The target was a NodB homology domain-containing protein from Alternaria.

Target sequence: MSDSNHLGVPMCLEEFGLACDGSKWPPGFNTSATPRPRLGDVPYGKKFRSCTVENKLALTYDDGPSQWTPDLLDILKEHDAKATFFVSGIKLYDDLVNHRSEKTPAIIRRMYNEGHQIAGHTWSHPDMDQLDSQQRRHELIKGEIGFVDILGFFPTYMRPPYNICGAECQTDVGELGYHVVSVEAPAISQMA

Starting nanobody, numbered sequentially along the chain: EVQLLESGGGLVQAGDSLRLSCAASGRTFSNYIMGWFRQAPGKEREFVAAIGLIGSVTYYADSVKGRFTISRDNAKNTVYLQMNSLKPEDTAIYYCAAKEAGPGFTPDSPDDYDYWGQGTQVTVSS

Modelled complex:
């Protein structure tokens, strides 16, 4: 279970170091058995690039939260603009080992409370096509656990790292009930 | 299955405070997002407040922000609605609702909630 340090896999030599957060599990409710209903007209699993809402500003951010995110949120609020944030799961926390800071979780809650869309960007930001199906499912489930811990729910839209999600990836993410957004698409809230 | 029972309603004067409770029984309470809705005579059921699984995320209708506080005690399987500075416009039947944690969540949509209580009457006189 914790032996990835020595087996020729991506090297993480310290179980509790920040560099190892990609291999850890966040605290919280395990969503692996949660029902995955299929609702609406937007495809599940398949990448899509079109949006049904015309003339809306399509602001999306894959980068964050960071030290700049509060300033960005201030600017968006000043201009009455909304955005979609694709968040990698390990970015939901300041330090998985310590759990002593609520700085990043508070920023995530602020994103939601100010009307922005939050969407998934996997847990550890891997090339999803280099993973097997169980590893891909874990990348999504870990993100869900973190989102539920912070927000009480998890998003159903995701953008694959590097925009890479081939046929096997698309099958796995689709079975978990995700809409897959390409880098060319408008904000997710416009896709319903 | 979850069963929900509201209590704490009554007749109060404008400006008063009132605390509603919703006791949950059945399945694991900590897996549920909890919400409060209200319905005045002749009107549609409207969202009041919601709270996430551990209590750190809350949602409020604009009409109650700053006056109402939702909270929960997972050890007691109970969600609360503290209502301060009550107005006659707050007069309604108040309903507790529950949704199992899962994909997506629209706090102000009654259709997102799986289980409902019977309601408790709150009447605010001027």
């Amino acid at each position: 279970m914790s032996d990835s340090n020595h087996l020729g896999v991506p090297m993480c030599l310290e179980e509790f170091g920040l560099a190892c957060d990609g291999s850890k599990w966040p605290p919280g409710f395990n969503t692996s058995a949660t029902p995955r209903p299929r609702l609406g007209d937007v495809p599940y699993g398949k990448k899509f690039r079109s949006c049904t809402v015309e003339n809306k500003l399509a602001l999306t951010y894959d980068d964050g939260p960071s030290q700049w995110t509060p300033d960005l949120l201030d600017i968006l609020k000043e201009h009455d603009a909304k955005a979609t944030f694709f968040v990698s799961g390990i970015k939901l926390y300041d330090d998985l080992v310590n759990h002593r800071s609520e700085k990043t979780p508070a920023i995530i809650r602020r994103m939601y409370n100010e009307g922005h869309q939050i969407a998934g960007h996997t847990w550890s930001h891997p090339d999803m096509d280099q993973l097997d199906s169980q590893q891909r499912r874990h990348e999504l489930i870990k993100g869900e656990i973190g989102f539920v811990d912070i927000l009480g729910f998890f998003p159903t839209y995701m953008r694959p790292p590097y925009n890479i999600c081939g046929a096997e990836c698309q099958t796995d993410v689709g079975e978990l009930g995700y809409h897959v957004v390409s880098v060319e698409a408008p904000a997710i809230s416009q896709m319903a | 299955e979850v069963q929900l029972l509201e209590s704490g309603g009554g007749l109060v004067q404008a400006g008063d405070s009132l605390r509603l409770s919703c006791a949950a029984s059945g399945r694991t309470f900590s897996n549920y997002i909890m919400g409060w809705f209200r319905q005045a005579p002749g009107k549609e059921r409207e969202f009041v407040a919601a709270i996430g699984l551990i209590g750190s995320v809350t949602y409020y209708a604009d009409s109650v922000k700053g006056r109402f506080t939702i909270s929960r005690d997972n050890a007691k399987n109970t969600v609360y609605l503290q209502m301060n500075s009550l107005k006659p416009e707050d007069t309604a039947i108040y309903y507790c609702a529950a949704k199992e944690a899962g994909p997506g969540f629209t706090p102000d949509s009654p259709d997102d909630y799986d289980y409902w209580g019977q309601g408790t009457q709150v009447t605010v006189s001027s």

All the structures and effects described here were computed, and none was measured in an experiment.

We began with T58N, in the binder's CDR2, where Thr58 had no steady contact with the target. The substitution left the binder's predicted hold about as it was. Asn58 found no lasting partner either, so this exchange of polar side chains probably had little to act on. We kept the starting design as the running best.

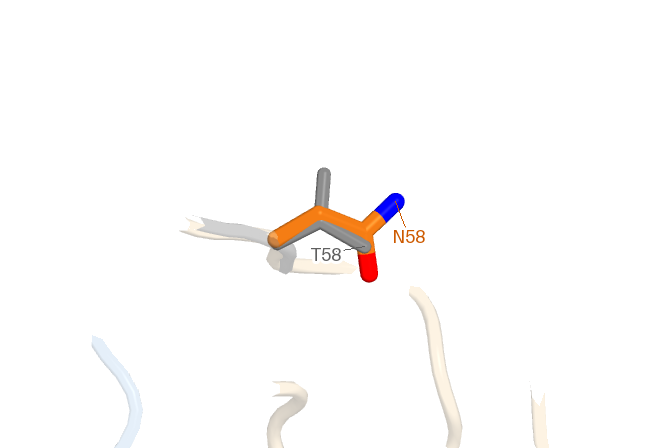
T58N, with the old binder laid onto the new pose and no target residue close enough to draw; close-ups show old side chains in gray, new ones in orange and target residues in blue. Only one of the repeated predictions is pictured each time, with dashes for its possible hydrogen bonds; the description keeps to bonds found in a majority of the models.

Next came G102E, in CDR3, where Gly102 hydrogen-bonded backbone to backbone with the target's Phe154. Under G102E, predicted binding was worse, and the binder could not be placed with confidence. Backbone pairing brings two chains close together, and there may have been no room for a glutamate.

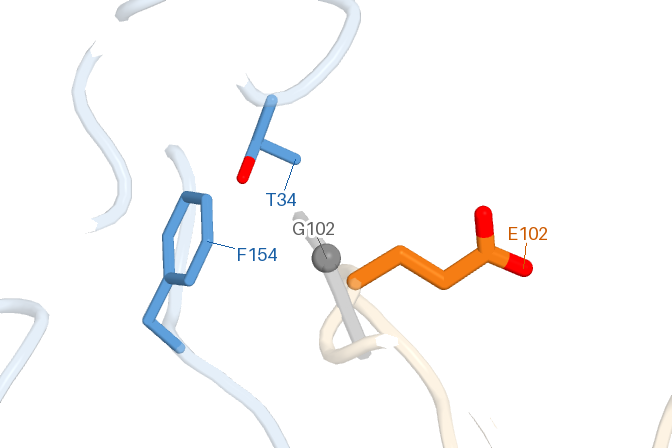
G102E, shown with target residues Thr34 and Phe154.

N31L changed CDR1, where Asn31 rested against Phe29 in a target loop. This variant was predicted to perform worse than the running best, and it gave no reliable pose. Leucine might seem a natural partner for an aromatic ring, and the contacts did not explain the loss.

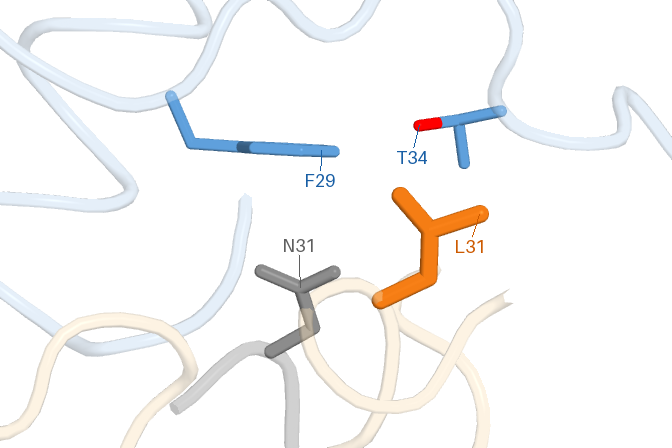
N31L, shown with target residues Phe29 and Thr34.

G102K returned to the glycine paired with the target's Phe154, this time with a positive charge. It loosened the predicted hold, and the binding geometry was again uncertain. Since both charges fared poorly, the likelier problem was the long side chain, or the loss of glycine's backbone freedom.

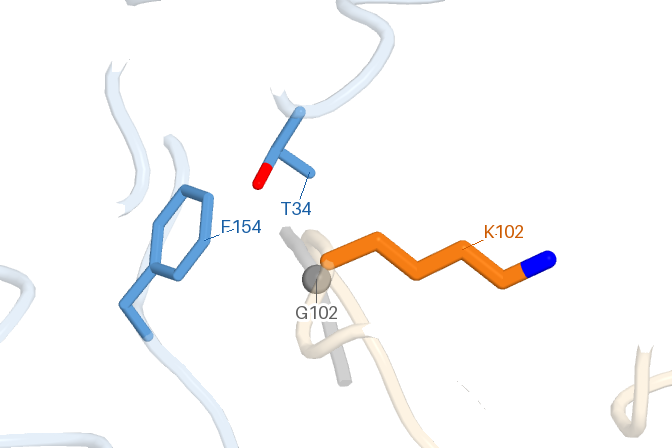
G102K, shown with target residues Thr34 and Phe154.

I54A shortened a CDR2 side chain that only grazed the target's Asp149. Predicted binding was better. Ala54 made no steady contact, so the gain may have come from removing a greasy group beside a carboxylate that prefers water or polar partners. We carried I54A forward.

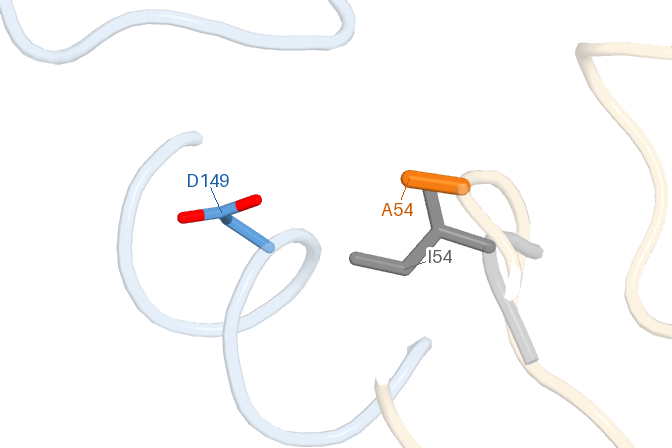
I54A, shown with target residue Asp149.

P103M replaced the CDR3 proline that lay against the target's Phe154. The variant performed worse than the running best in the prediction. Yet Met103 reached further, touching the target's Phe154, Pro155, Thr156, Gly177 and Tyr178. Perhaps that extra surface did not repay the loss of the ring that stiffened the loop.

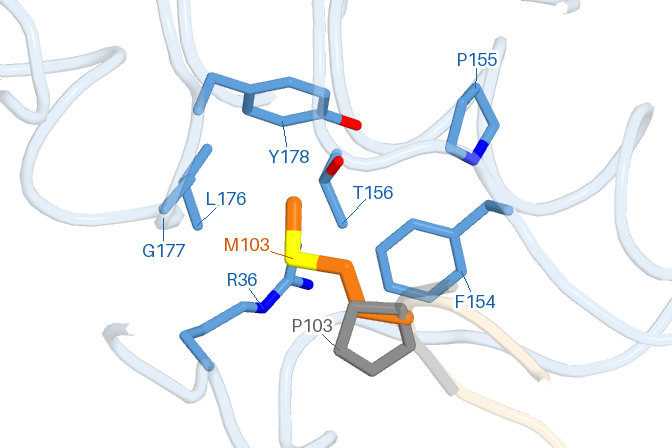
P103M, shown with target residues including Phe154, Pro155, Thr156, Gly177 and Tyr178.

P103T put a small, branched, polar residue in place of that same proline against Phe154. The predicted hold became far looser, and no dependable pose emerged. Threonine offered neither proline's constraint nor methionine's nonpolar reach, which could explain the larger drop.

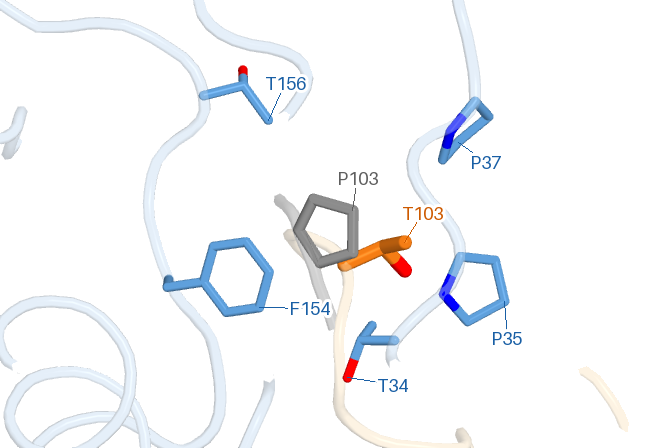
P103T, laid onto the earlier design's pose, with target residues Thr34, Pro35, Pro37, Phe154 and Thr156.

A101S added a hydroxyl to the CDR3 alanine nestled against the target's Phe29 and Val148. Under this substitution, computed binding was worse. Ser101 only brushed those two residues, along with the target's Thr34 and Gly152. A plain methyl group apparently suited this nonpolar spot better.

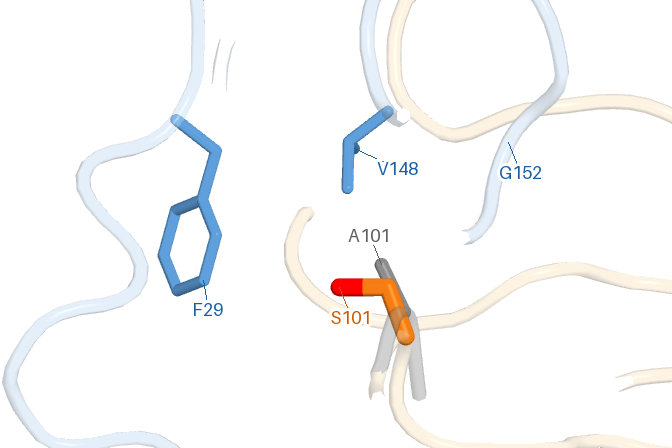
A101S, shown with target residues Phe29, Val148 and Gly152.

With P103S, we exchanged the proline on the target's Phe154 for serine. This variant was predicted to perform far worse than the running best, and its placement was unreliable. Serine thus echoed threonine, suggesting that a small polar residue could not stand in for the nonpolar ring.

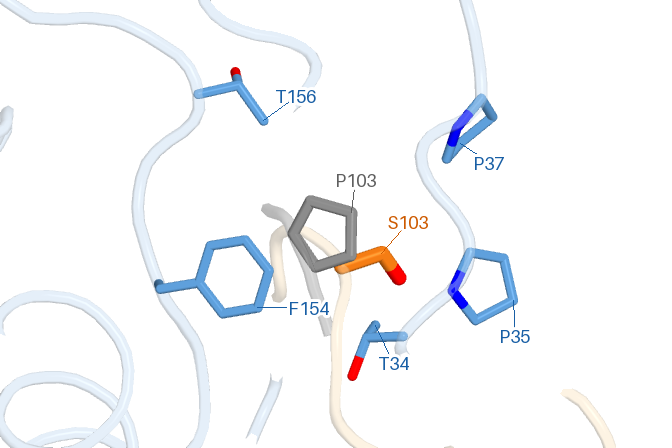
P103S, laid onto the earlier design's pose, with target residues Thr34, Pro35, Pro37, Phe154 and Thr156.

F105V trimmed the CDR3 phenylalanine that packed against the target's Phe153. The modelled hold stayed about as it was. Val105 made only glancing contact with Phe153, but the binder's Thr106 now leaned on the target's Tyr112, which may have compensated. We kept Phe105.

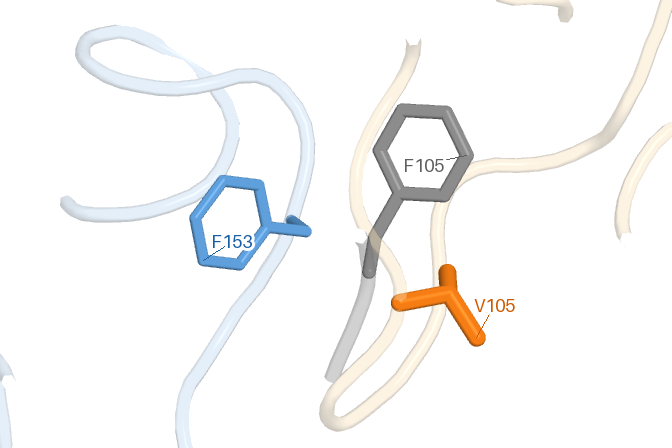
F105V, shown with target residue Phe153.

Back in CDR2, S56I replaced a serine that lightly touched the target's Arg109 and Asp149, both in helices. Predicted binding was far worse, with no convincing pose. Isoleucine's side chain cannot form hydrogen bonds, so it was probably a poor neighbor for those charged groups.

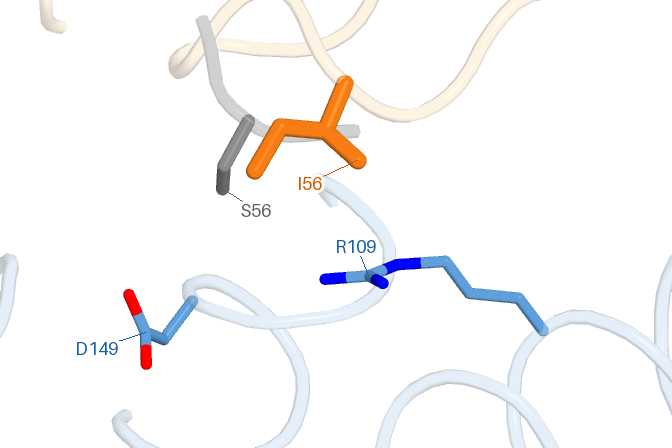
S56I, shown with target residues Arg109 and Asp149.

P107I changed another CDR3 proline, this one resting on the target's Tyr112. The variant was computed to perform on par with the running best. Ile107 settled against the target's Phe153 instead, and the binder's Pro103 gained contact with the target's Thr156. It looked like an even trade between aromatic partners, and Pro107 stayed.

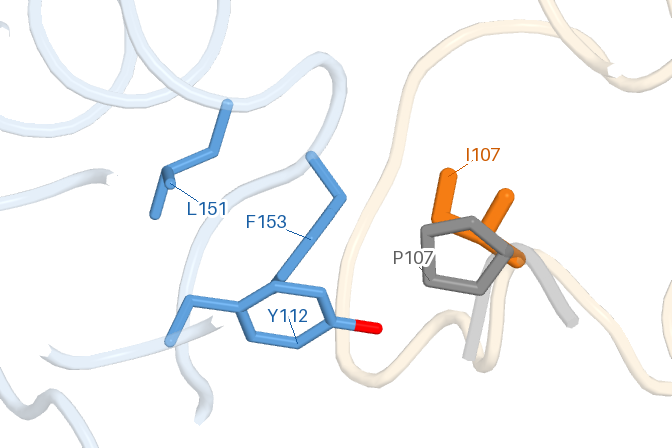
P107I, shown with target residues Tyr112, Leu151 and Phe153.

L53P put a proline into CDR2, where Leu53 touched the target's Phe29 and Val148. It tightened the predicted hold. Pro53 kept only the Val148 contact, but the binder's Ser56 now hydrogen-bonded to the target's Asp149 and, through its backbone, to Arg109. Proline may have shaped the loop to favor those bonds. L53P joined I54A in the running best.

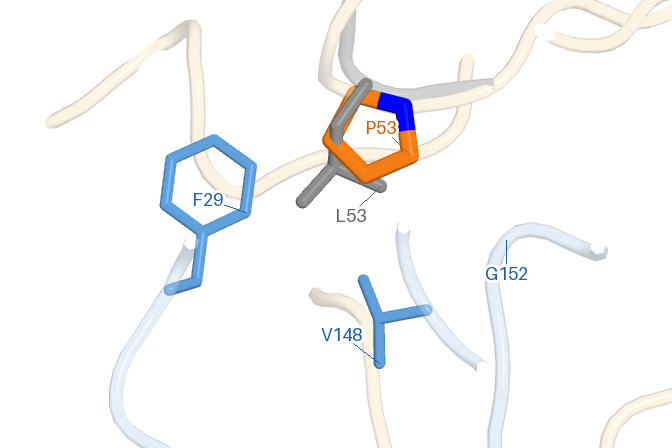
L53P, shown with target residues Phe29, Val148 and Gly152.

F105N swapped the ring lying against the target's Phe153 for a polar amide. Under F105N, predicted binding was far worse, and no pose could be trusted. Valine had been tolerated here in an earlier design, so nonpolar character seemed to matter more than the ring itself.

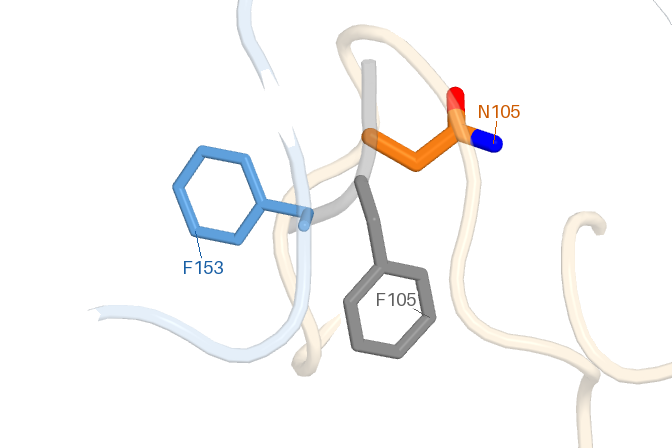
F105N, shown with target residue Phe153.

A101Q lengthened the alanine that, in the running best, sat against the target's Val148. The variant was predicted to perform far worse and had no well-defined placement. Serine had already cost something here, and glutamine probably added crowding to the same unwelcome polarity.

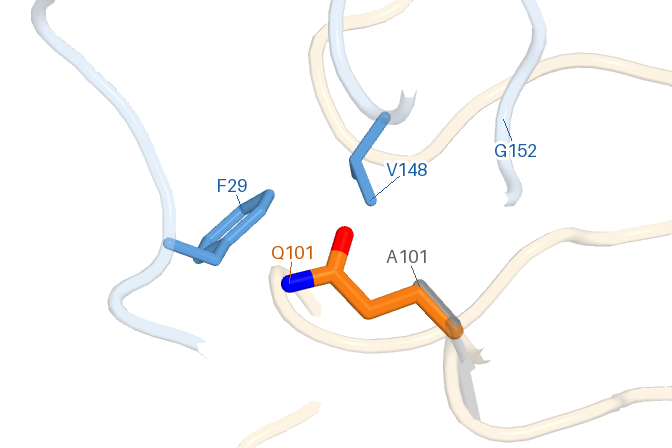
A101Q, laid onto the earlier design's pose, with target residues Phe29, Val148 and Gly152.

S56H replaced the serine now hydrogen-bonded to the target's Asp149 and, by its backbone, to Arg109. The computed hold grew tighter. His56 preserved both links and reached the target's Arg100, packing against it and forming a hydrogen bond. The binder's Pro103 also picked up the target's Pro37. Set beside isoleucine, histidine suggested that bulk was welcome here if it could hydrogen-bond. We carried S56H forward.

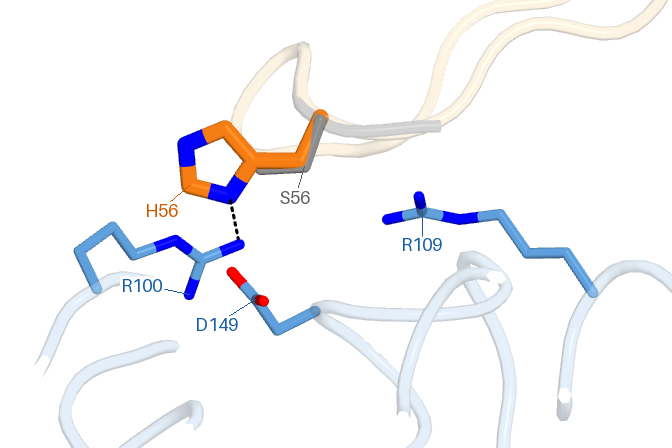
S56H, shown with target residues Arg100, Arg109 and Asp149.

We then revisited P103M, with Pro103 now touching the target's Pro37 and Phe154. This time predicted binding was essentially unaffected. Met103 kept both partners and again extended to the target's Pro155, Thr156, Gly177 and Tyr178. The Pro37 contact or the altered CDR2 may have made methionine easier to accept, but the wider footprint still brought no gain, and we retained proline.

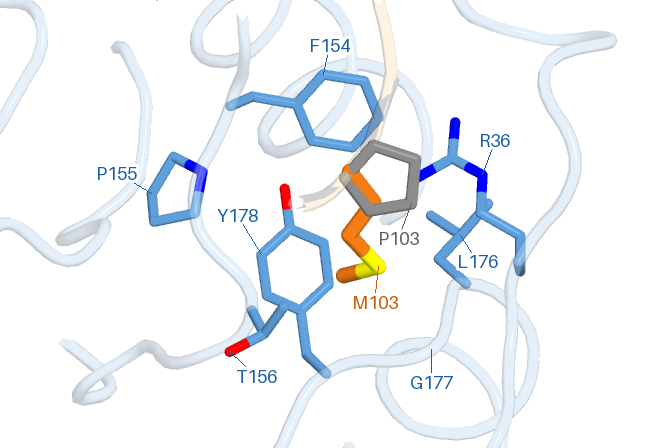
P103M in the design carrying Pro53 and His56, shown with target residues including Phe154, Pro155, Thr156, Gly177 and Tyr178.

V57I added one carbon to the CDR2 valine that packed against the target's helical residues Arg109, Ile150 and Leu151. This variant was predicted to perform worse than the running best. Ile57 touched the same residues, so the contacts gave no clear explanation, though valine may already have filled the space.

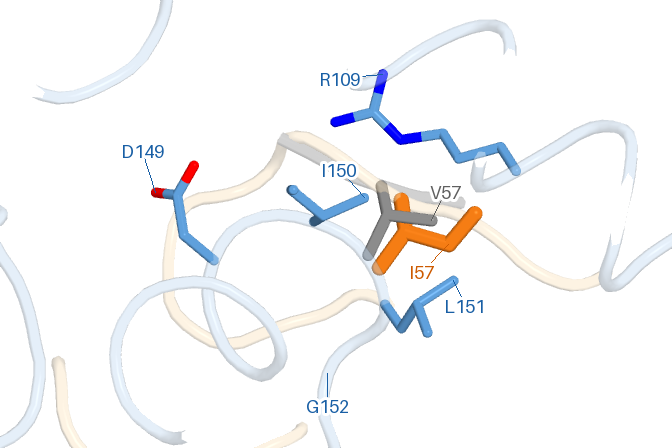
V57I, shown with target residues including Arg109, Ile150 and Leu151.

The best design overall therefore carried L53P, I54A and S56H, all in CDR2. It was predicted to bind far better than the starting nanobody, with a confidently modelled interface.

Final sequence: EVQLLESGGGLVQAGDSLRLSCAASGRTFSNYIMGWFRQAPGKEREFVAAIGPAGHVTYYADSVKGRFTISRDNAKNTVYLQMNSLKPEDTAIYYCAAKEAGPGFTPDSPDDYDYWGQGTQVTVSS

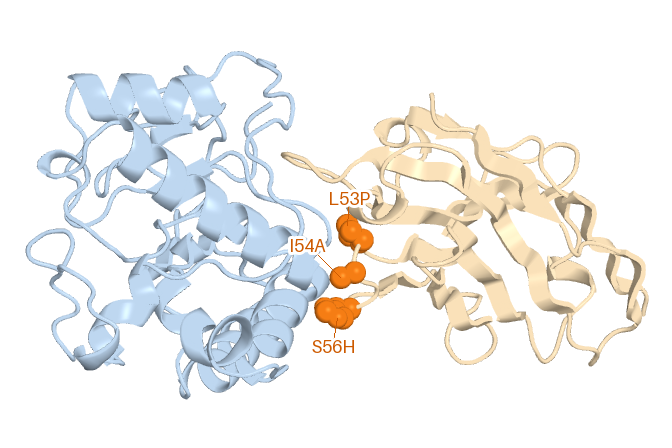
The final complex, with the target in pale blue, the binder in pale orange and the side chains that differ from the start as orange spheres.

So what did this target want from a binder? Along its Phe153 and Phe154 loop, the predictions favored a close-fitting CDR3. The binder's Gly102 and Gly104 paired with the backbone of Phe154, and Pro103, between them, lay against the target's Pro37 and Phe154. The binder's Ala101 supplied a small nonpolar group for Phe29 and Val148, while Phe105 and Pro107 covered Phe153. Binder positions 105 and 107 each tolerated another nonpolar residue, and position 103 accepted methionine only in the later design.

On the target's helices and nearby Arg100, the predictions favored a CDR2 with proline at 53 against Val148, a small residue at 54, and histidine at 56 to hydrogen-bond with Arg100, Arg109 and Asp149. The binder's Val57 fitted against Arg109, Ile150 and Leu151. Its Tyr59, never varied, lay on Tyr112 and bonded to the backbone of Leu151, while its Asn31 and Glu100 met the target's Phe29.

The predictions argued against long charged side chains at binder position 102, the polar replacements tried at 101, 103 and 105, leucine at 31, and isoleucine at 54, 56 or 57. They favored compact nonpolar side chains against the target's nonpolar surface and hydrogen-bonding ones beside its charges, and they did not reward extra contact for its own sake.